The target is an Imm33-like domain-containing protein, and the chain used here may be a single domain of it. Its binding site is a set of strands and neighbouring loops, where aromatic and aliphatic side chains lie among charged ones.

Target sequence: MVGVSRSILQRPAAVSWPLHGLRHPPEGQGDGWYLWTGDLSEAVDFFVPNHVEHVISEWPEVAPYLGLPPGWRVLLAPGYEDIWFDSALLDISDSR

The binder is a nanobody (VHH) of 124 residues, which starts as: QVQLVESGGGSVQAGGSLRLSCAASGSISSFQLMAWFRQAPGKGREGVAVILGGTSYRDAVKGRFTISQDNAKNTLYLQMNSLKPEDTAMYYCAAVRNVKHWEWSNLLEKMDYWGQGTQVTVSS

Predicted structure:
């Protein structure tokens, strides 16, 4: 399962740029990925779980990055690619 | 080397519209990211809208504000519709040639070029 923001789901045929992504350690059915556009929100319904196969089918632009291990972040736009490691993402049990 | 100058601010009633312009003395196509920021009374300066390969907005302005640029005129715009008293602030144009690892919370520190600002006042 991948967390996808409502702002992305409202435009399933096109990704709003720039796209943010990060991966926490997997837990349960979640593989740790969270994808969003625009402002990041703490609203409980901001992220909606999606199957990985659906994410790859609907948003192929993100598929090459879904193989990155936990702790990695991406920031993507046409002509722009930024990928980096953020160890704080691996310490999710303390921070929330 | 590059100067950014904002214009188009003013006073307007709630529900009104304004269009801000940011004229650059050099080519804006050399910037990887351009943005509008604002600073309300008693608050820190915060990003509002960004152009980087596409457009992105803070939730407070999404659907009401539109950022755009005209490379031929070296000008960045902010169209502000359905203005609210909460939008009252000094508005700043900003730019950076190369940016990495940005998010809304650290965008302020990533900008290299700033205008001097234009005041927007929205009365109820």
């Amino acid at each position: 399962m991948v967390g996808v923001s409502r702002s992305i789901l409202q435009r399933p045929a096109a990704v709003s740029w720039p796209l943010h992504g990060l991966r926490h350690p997997p837990e349960g059915q979640g593989d740790g990925w969270y994808l969003w556009t625009g402002d990041l929100s703490e609203a409980v319904d901001f992220f909606v779980p999606n199957h990985v196969e659906h994410v790859i089918s609907e948003w192929p632009e993100v598929a090459p990055y879904l193989g990155l291990p936990p702790g990695w972040r991406v920031l993507l736009a046409p002509g722009y690619e930024d990928i980096w490691f953020d160890s704080a993402l691996l310490d999710i049990s303390d921070s929330r | 080397q590059v100067q950014l100058v904002e214009s188009g601010g003013g006073s307007v009633q709630a529900g009104g519209s304004l269009r801000l312009s940011c004229a650059a003395s050099g080519s804006i196509s050399s910037f990887q990211l351009m943005a509008w920021f604002r600073q309300a009374p008693g608050k820190g300066r915060e990003g509002v809208a960004v152009i980087l390969g596409g457009t992105s907005y803070r939730d407070a302005v999404k659907g009401r504000f539109t950022i755009s640029q005209d490379n031929a005129k070296n000008t960045l715009y902010l169209q502000m519709n359905s203005l609210k008293p909460e939008d009252t602030a000094m508005y700043y144009c900003a730019a950076v040639r190369n940016v990495k690892h940005w998010e809304w919370s650290n965008l302020l520190e990533k900008m290299d070029y700033w205008g001097q600002g234009t005041q927007v006042t929205v009365s109820s």

Every structure and every effect on binding described here is computed, not measured. Residues are numbered sequentially along each chain, not by an antibody scheme, and all substitutions are in the binder.

In the starting design, CDR3 runs along a target strand. Binder Val99 and His101 make backbone hydrogen bonds to target Tyr80 and Asp82, binder Trp102 rests on target Pro18, His20 and Leu75, and binder Glu103 forms a salt bridge with target Arg73. From CDR2, Thr55 pairs its backbone with that of target Trp17, and Arg58 forms a salt bridge with target Asp39. Binder Gln32 and Leu52 both lie against target Tyr80.

Trial 1 puts serine in place of Gly54, isoleucine in place of Asp59, arginine in place of Lys100 and histidine in place of Trp102. Predicted affinity falls sharply from that of the starting design, and the variant cannot be placed reliably on the target. Histidine would cover less of target Pro18, His20 and Leu75 than tryptophan does, which may outweigh any relief from removing a negative charge beside target Asp39. With four substitutions together, the cause stays open.

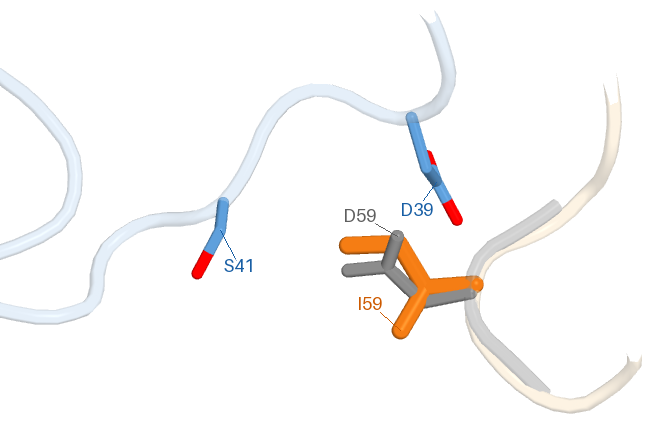
Isoleucine in place of Asp59, overlaid on the earlier pose near target Asp39 and Ser41, with the old side chain gray, the new one orange and target residues blue. These views use one predicted model apiece and draw its polar contacts as dashes; the text goes by what most predictions agree on, which may be fewer bonds.

Trial 2 combines aspartate in place of Gly53, glutamate in place of Thr55, lysine in place of Arg58 and alanine in place of Val99. The variant is predicted to bind far more weakly than the starting design, with no dependable binding mode. Binder Gly53 only grazes target Trp17, Ala77 and Pro78, a largely nonpolar spot that may suit a carboxylate poorly. Lysine might also alter the salt bridge to target Asp39.

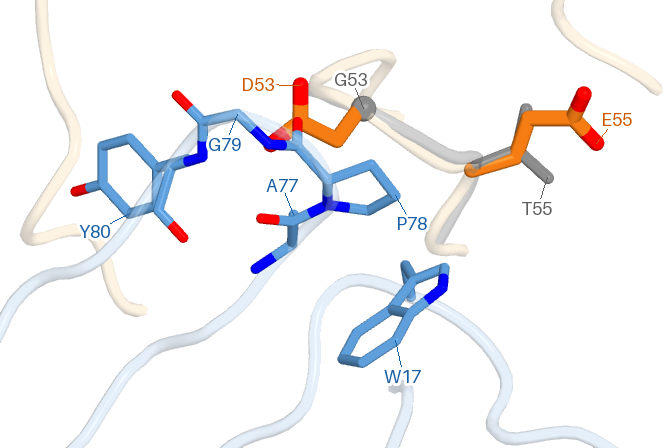
Glutamate in place of Thr55 and aspartate in place of Gly53, overlaid on the earlier pose near target Trp17, Ala77 and Pro78.

In trial 3, leucine in place of Gly53 is expected to hurt greatly. The model no longer settles on a convincing complex. Glycine has no side chain and allows backbone angles that other residues resist, so leucine probably either crowds target Ala77 and Pro78 or distorts the CDR2 turn.

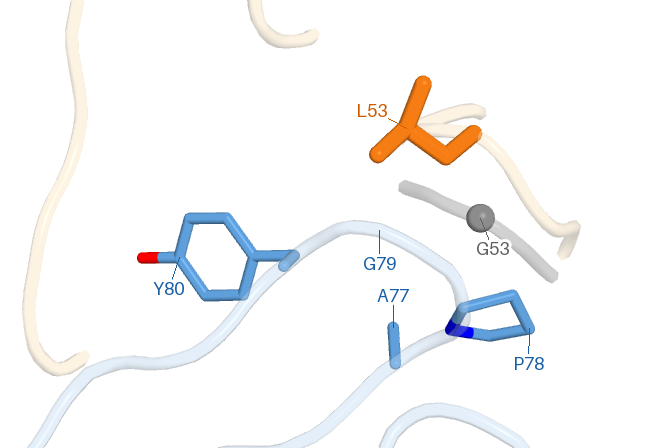
Leucine in place of Gly53, beside target Ala77, Pro78, Gly79 and Tyr80.

Trial 4 puts aspartate in place of Ser56, and predicted affinity rises. The serine, in CDR2, only brushes target Trp17, Pro18 and Gly38, whereas the aspartate hydrogen-bonds to the backbone of that glycine. A carboxylate is a good acceptor for a backbone amide, so it may help anchor this target loop. The variant becomes the best design so far.

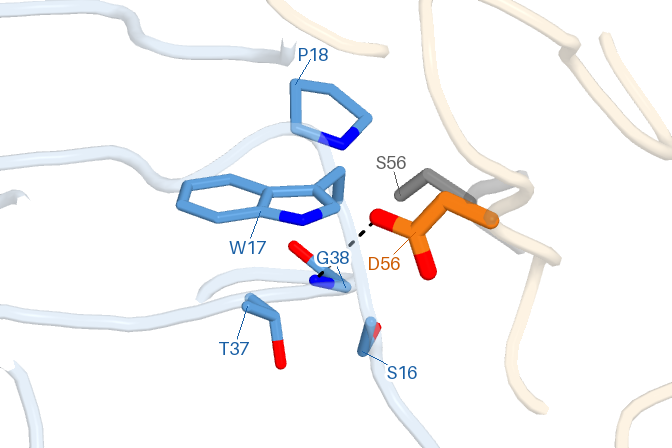
Aspartate in place of Ser56, with target Trp17, Pro18, Thr37 and Gly38.

Trial 5 has glutamate in place of Gly53, proline in place of Gly54, methionine in place of Asp56 and proline in place of Val99. Predicted affinity is much lower than for the best design so far, and the binder's position is uncertain. Methionine cannot reproduce the aspartate's bond to target Gly38. Proline restricts the backbone and lacks an amide hydrogen, which could upset both the CDR2 turn and the bond from CDR3 to target Tyr80.

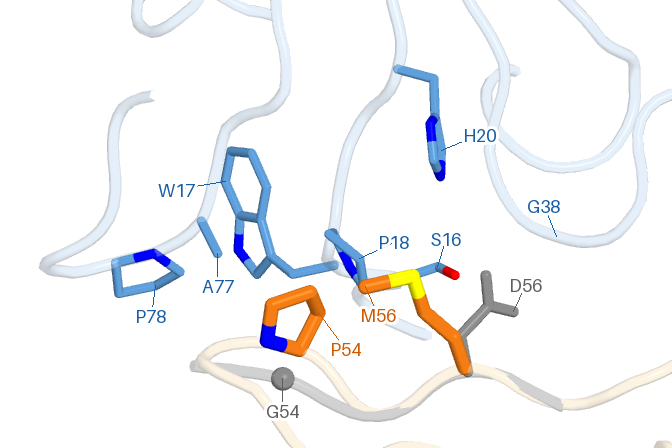
Methionine in place of Asp56 and proline in place of Gly54, overlaid on the earlier pose near target Trp17, Gly38 and Pro78.

With valine in place of Leu108, trial 6 leaves predicted affinity about the same. Neither side chain at this CDR3 position keeps in contact with the target, which fits the neutral result. The substitution is not kept.

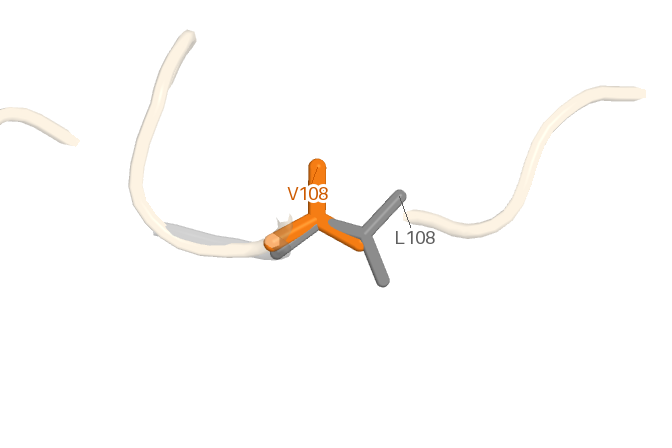
Valine in place of Leu108, with no target residue near enough to show.

Trial 7 tests alanine in place of Gly54, and the variant is predicted to bind about as tightly as the best design so far. Where glycine skims target Trp17, alanine sits against both it and target Pro78, and binder Asp56 and Trp104 gain packing too. However, binder Thr55 loses its backbone bond to target Trp17, and binder Lys62 nears the like charge of target Arg11. Gains and losses may cancel, and glycine stays.

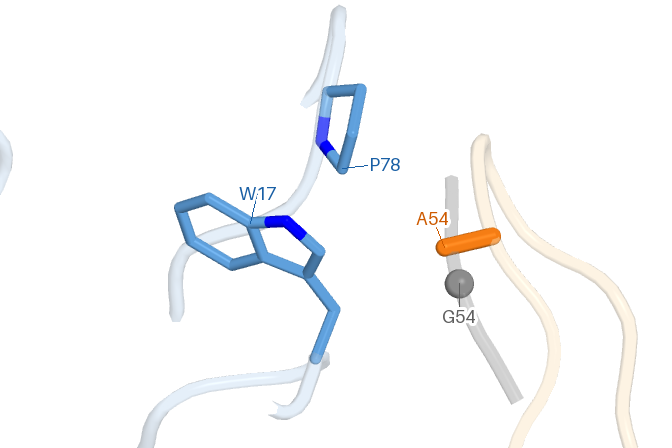
Alanine in place of Gly54, next to target Trp17 and Pro78.

Trial 8 brings aspartate in place of Gly53, glutamate in place of Asp56, isoleucine in place of Val99 and tyrosine in place of Lys100. Predicted affinity decreases steeply, and no trustworthy complex emerges. The loss of binder Gly53 is a plausible cause, given trial 3. The other three positions contact target Gly38, Tyr80 and Asp82, however, and their effects cannot be separated here.

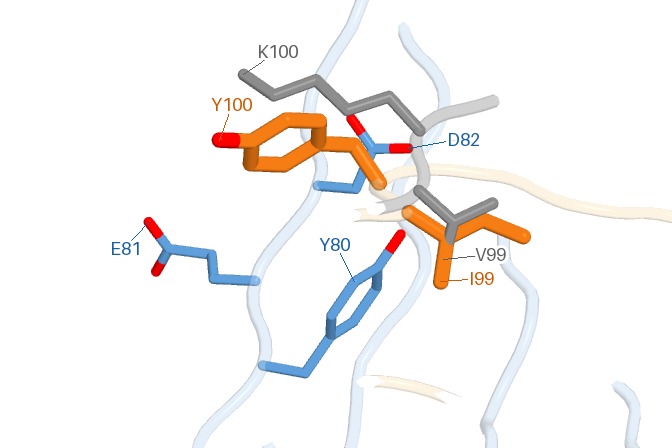
Tyrosine in place of Lys100 and isoleucine in place of Val99, overlaid on the earlier pose near target Tyr80, Glu81 and Asp82.

Trial 9 brings leucine in place of Met34, alanine in place of Val96, isoleucine in place of Val99 and valine in place of Leu108. The variant is predicted to bind more tightly. Of these positions only 99 steadily touches the target: isoleucine keeps the backbone bond to target Tyr80 and, being one carbon larger, also packs against that residue. This is a likely source of the gain, though the other substitutions could act through loop shape. Binder Lys62 again approaches target Arg11. All four substitutions are carried forward.

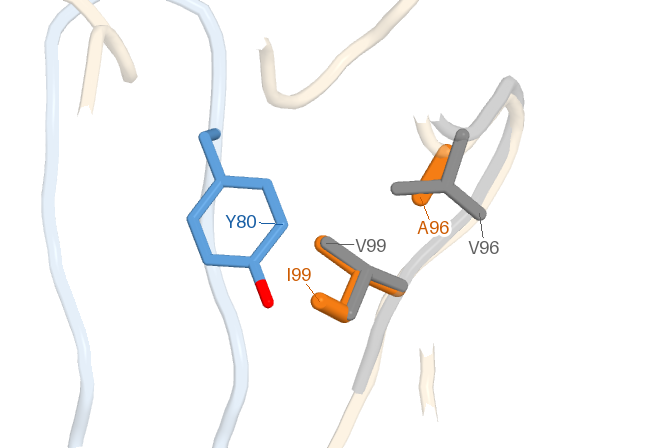
Isoleucine in place of Val99 and alanine in place of Val96, with target Tyr80.

Trial 10 combines tyrosine in place of Leu52, valine in place of Gly53, aspartate in place of Lys100 and tyrosine in place of Glu103. Together they are expected to hurt badly. Binder Tyr52 gains a hydrogen bond to target Tyr80, and binder Val53 presses on target Ala77 and Tyr80. But the salt bridge to target Arg73 gives way to simple packing, and binder Asp100 hardly reaches target Asp82, which the lysine lay against. Binder Gln32 and Asp59 also lose contacts with target Tyr80 and Asp39, respectively. The new contacts apparently cannot make up for these losses.

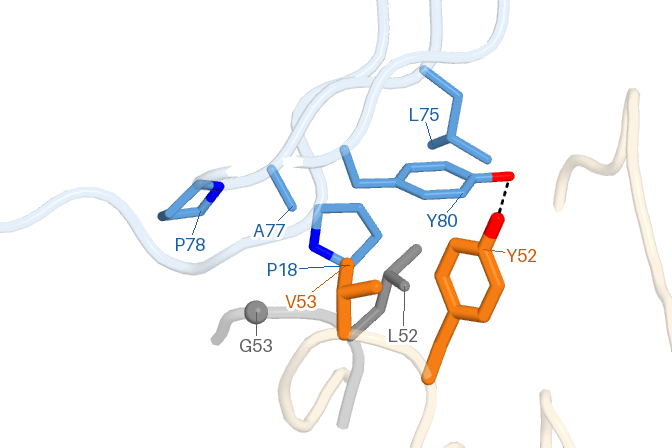
Tyrosine in place of Leu52 and valine in place of Gly53, among target Pro18, Leu75, Ala77 and Tyr80.

Trial 11 puts serine back in place of Asp56, and predicted affinity hardly moves. In the best design so far, the aspartate bonds to the backbone of target Gly38 and forms a salt bridge with target Arg11. Serine trades both for contact with target Pro18, while binder Lys62 is no longer close to that arginine's like charge. The advantage of aspartate thus seems to depend on the rest of the design. Asp56 is retained.

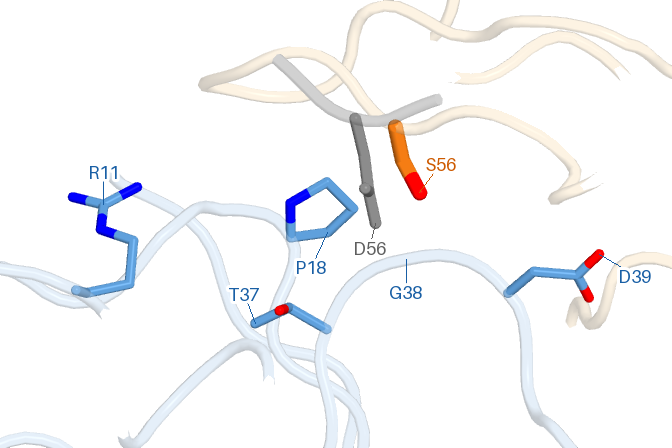
Serine in place of Asp56, with target Arg11, Pro18 and Gly38.

In trial 12, aspartate in place of Asn98 is expected to make little difference. Neither residue at this CDR3 position holds a lasting contact with the target. Binder Lys62 moves away from target Arg11 with no evident benefit, suggesting that this repulsion is minor. Asparagine stays.

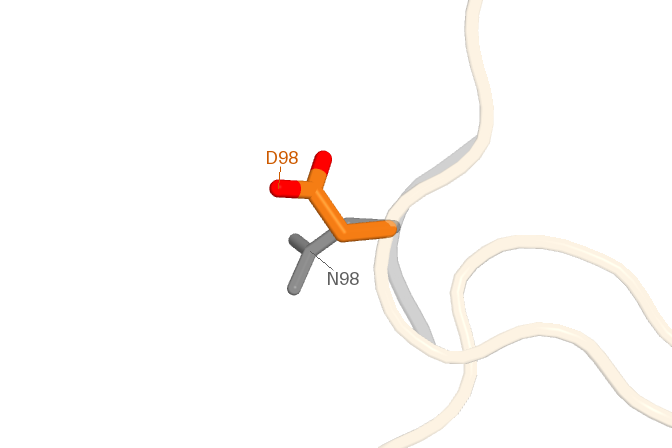
Aspartate in place of Asn98, with no target residue within drawing range.

Trial 13 puts phenylalanine in place of Leu107, and predicted affinity increases greatly. Neither side chain steadily touches the target, so direct contacts do not explain the result. Elsewhere, binder Leu52 gains contact with target Leu75. Around target Asp39, binder Arg58 loses its packing but keeps its salt bridge, and binder Asp59 loses both a backbone bond and a close approach of like charges. The aromatic ring may support CDR3 from within and shift how the binder sits, but that is conjecture. This is now the best design so far.

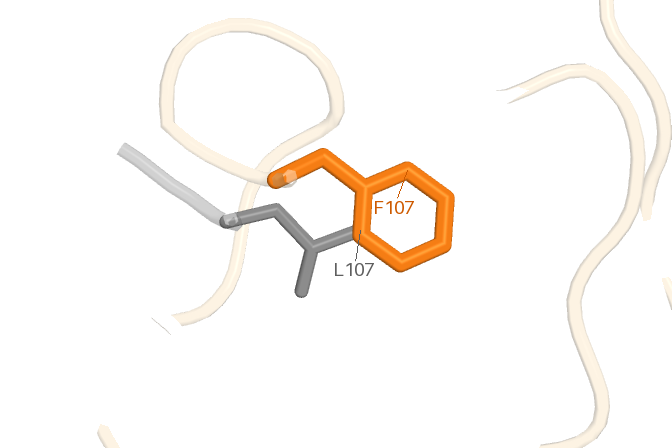
Phenylalanine in place of Leu107, with no target residue close enough to appear.

Trial 14 has phenylalanine in place of Leu52, isoleucine in place of Gly53, proline in place of His101 and glutamine in place of Ser105. The variant is predicted to bind much more weakly and finds no clear seat on the target. Proline could break the backbone bond from binder His101 to target Asp82, while two larger CDR2 residues may crowd the surface around target Leu75 and Ala77.

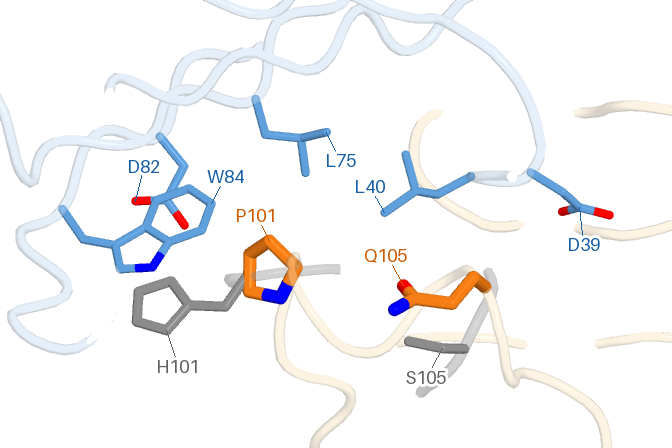
Proline in place of His101 and glutamine in place of Ser105, with target Asp39, Asp82 and Trp84.

Trial 15 tests methionine in place of His101 alone. Predicted affinity is far lower, and the modelled complex is too uncertain to read. Histidine bonds through the backbone to target Asp82 and lies against target Trp84. Methionine could in principle make the same backbone bond, so the loss points to the side chain: a flat, polar ring may fit beside the tryptophan in a way that a flexible thioether cannot.

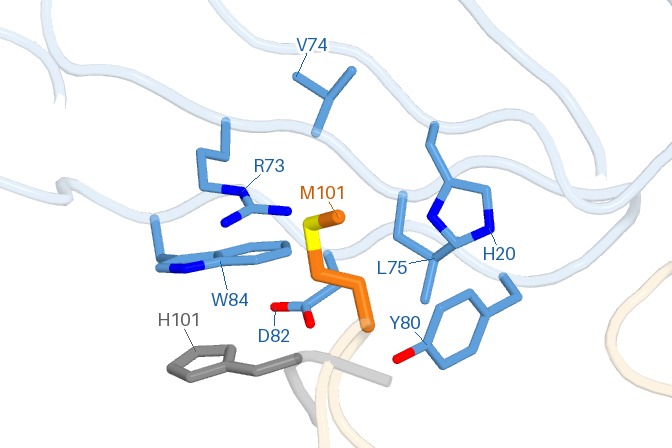
Methionine in place of His101, overlaid on the earlier pose near target Arg73, Asp82 and Trp84.

Trial 16 combines isoleucine in place of Thr55, tyrosine in place of Asp56, serine in place of Arg58 and lysine in place of Ser105. Predicted affinity falls a long way, with no reliable placement of the binder. Serine cannot form the salt bridge to target Asp39, and the bulkier residues at 55 and 56 may disturb the bonds to target Trp17 and Gly38. Weakening several polar anchors at once could explain the result.

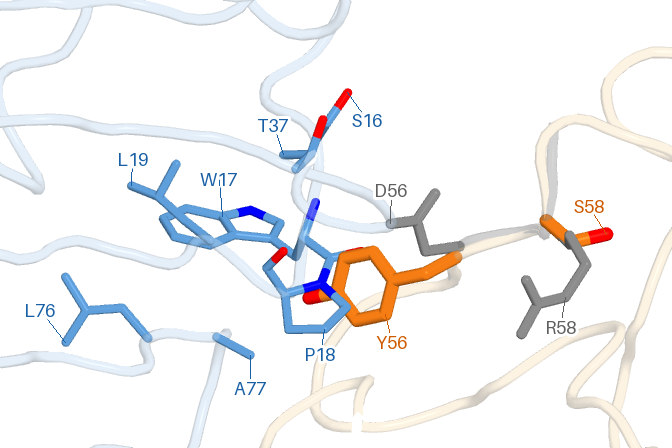
Tyrosine in place of Asp56 and serine in place of Arg58, overlaid on the earlier pose near target Trp17, Pro18 and Thr37.

In trial 17, lysine in place of Ile99 is expected to hurt severely. Lysine still leans on target Tyr80, but the backbone bond to that residue disappears, as does its contact with binder Gln32. A compact, beta-branched side chain favors an extended backbone, and may hold CDR3 against the target strand better than a long, charged one.

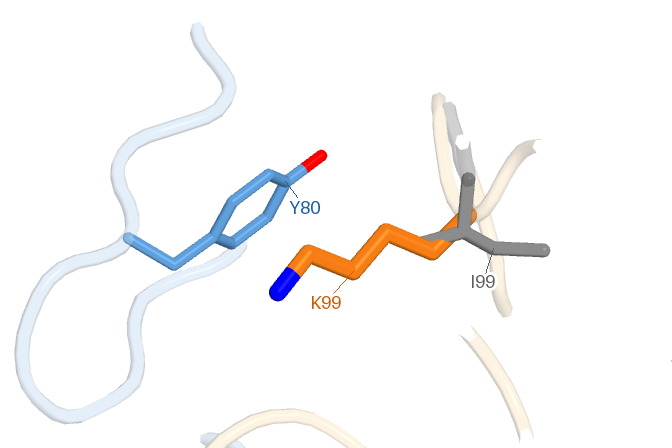
Lysine in place of Ile99, beside target Tyr80.

Trial 18 puts glutamine in place of Leu52, phenylalanine in place of Ile99, arginine in place of Trp102 and aspartate in place of Glu103. Predicted affinity decreases sharply, and the arrangement of the two chains is unresolved. Glutamine and arginine would bring polar groups onto target Pro18 and Leu75, and the shorter aspartate may not reach target Arg73. No single substitution can be blamed.

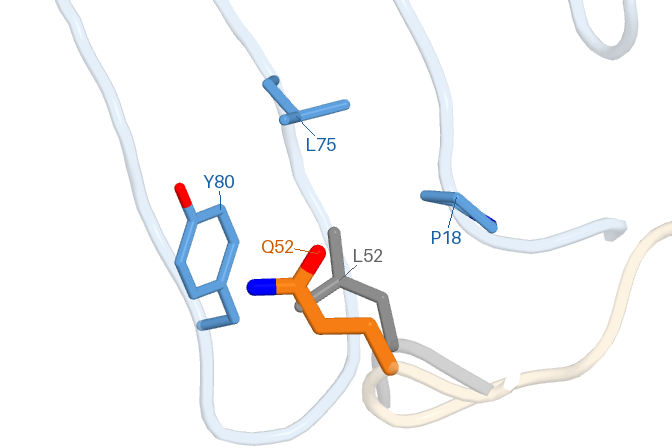
Glutamine in place of Leu52, overlaid on the earlier pose near target Pro18, Leu75 and Tyr80.

With phenylalanine in place of Leu52, the variant in trial 19 is predicted to bind far more weakly. The ring touches target Pro18, Leu75 and Tyr80 just as leucine does, but binder Ile99 no longer packs against that tyrosine. The larger side chain may disturb the fit around it, although the change in contacts is small for so large a loss.

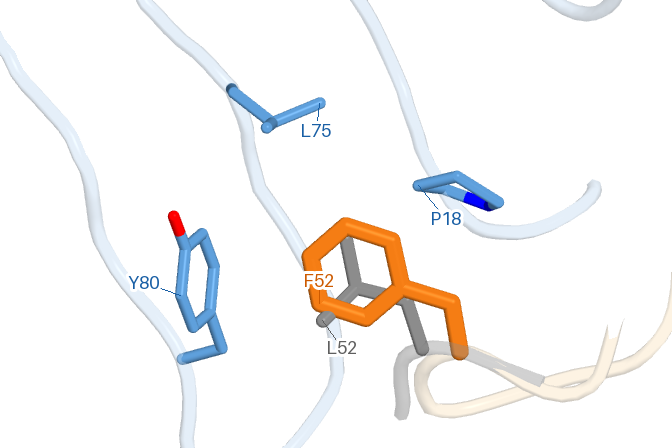
Phenylalanine in place of Leu52, among target Pro18, Leu75 and Tyr80.

The best design overall is that of trial 13, which has a confidently modelled interface and is predicted to bind far more tightly than the starting design. It carries leucine in place of Met34, aspartate in place of Ser56, alanine in place of Val96, isoleucine in place of Val99, phenylalanine in place of Leu107 and valine in place of Leu108.

Final sequence: QVQLVESGGGSVQAGGSLRLSCAASGSISSFQLLAWFRQAPGKGREGVAVILGGTDYRDAVKGRFTISQDNAKNTLYLQMNSLKPEDTAMYYCAAARNIKHWEWSNFVEKMDYWGQGTQVTVSS

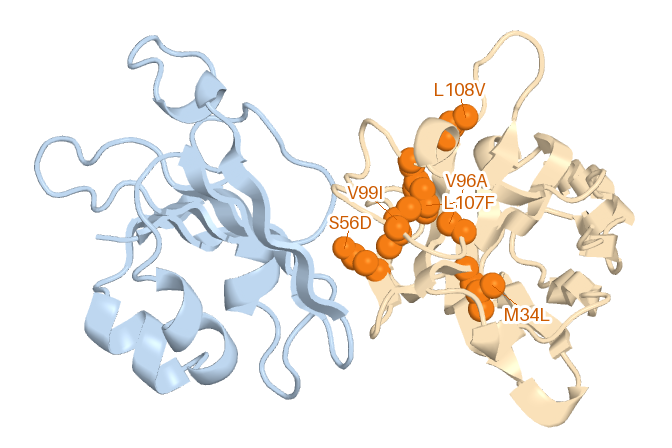
The whole final complex, with the target pale blue, the binder pale orange and the side chains that differ from the start as orange spheres.

The predictions favor a binder that fits closely around target Tyr80 and covers target Pro18 and Leu75. On the binder, that means glutamine at 32, leucine at 52, a beta-branched aliphatic residue such as isoleucine at 99 and tryptophan at 102, with histidine at 101 against target Trp84. Binder Glu103 and Arg58 supply opposite charges for target Arg73 and Asp39, binder Thr55 bonds to the backbone of target Trp17, and binder Trp104 covers target Gly38 and Asp39. Single substitutions support the choices at 52, 99 and 101, while the others rest on modelled contacts and, in some cases, combined trials. Phenylalanine at 107 is strongly favored despite making no steady contact, and aspartate at 56 is expected to help in one setting but is neutral in another.

The predictions disfavor replacing binder Gly53 with leucine, and probably with other bulky or charged residues. They also argue against an aromatic ring at 52, lysine at 99 and methionine at 101. Extra contacts alone are a poor guide: the favored designs keep the backbone bonds to target Trp17, Tyr80 and Asp82, with modest changes at the interface and further ones away from it.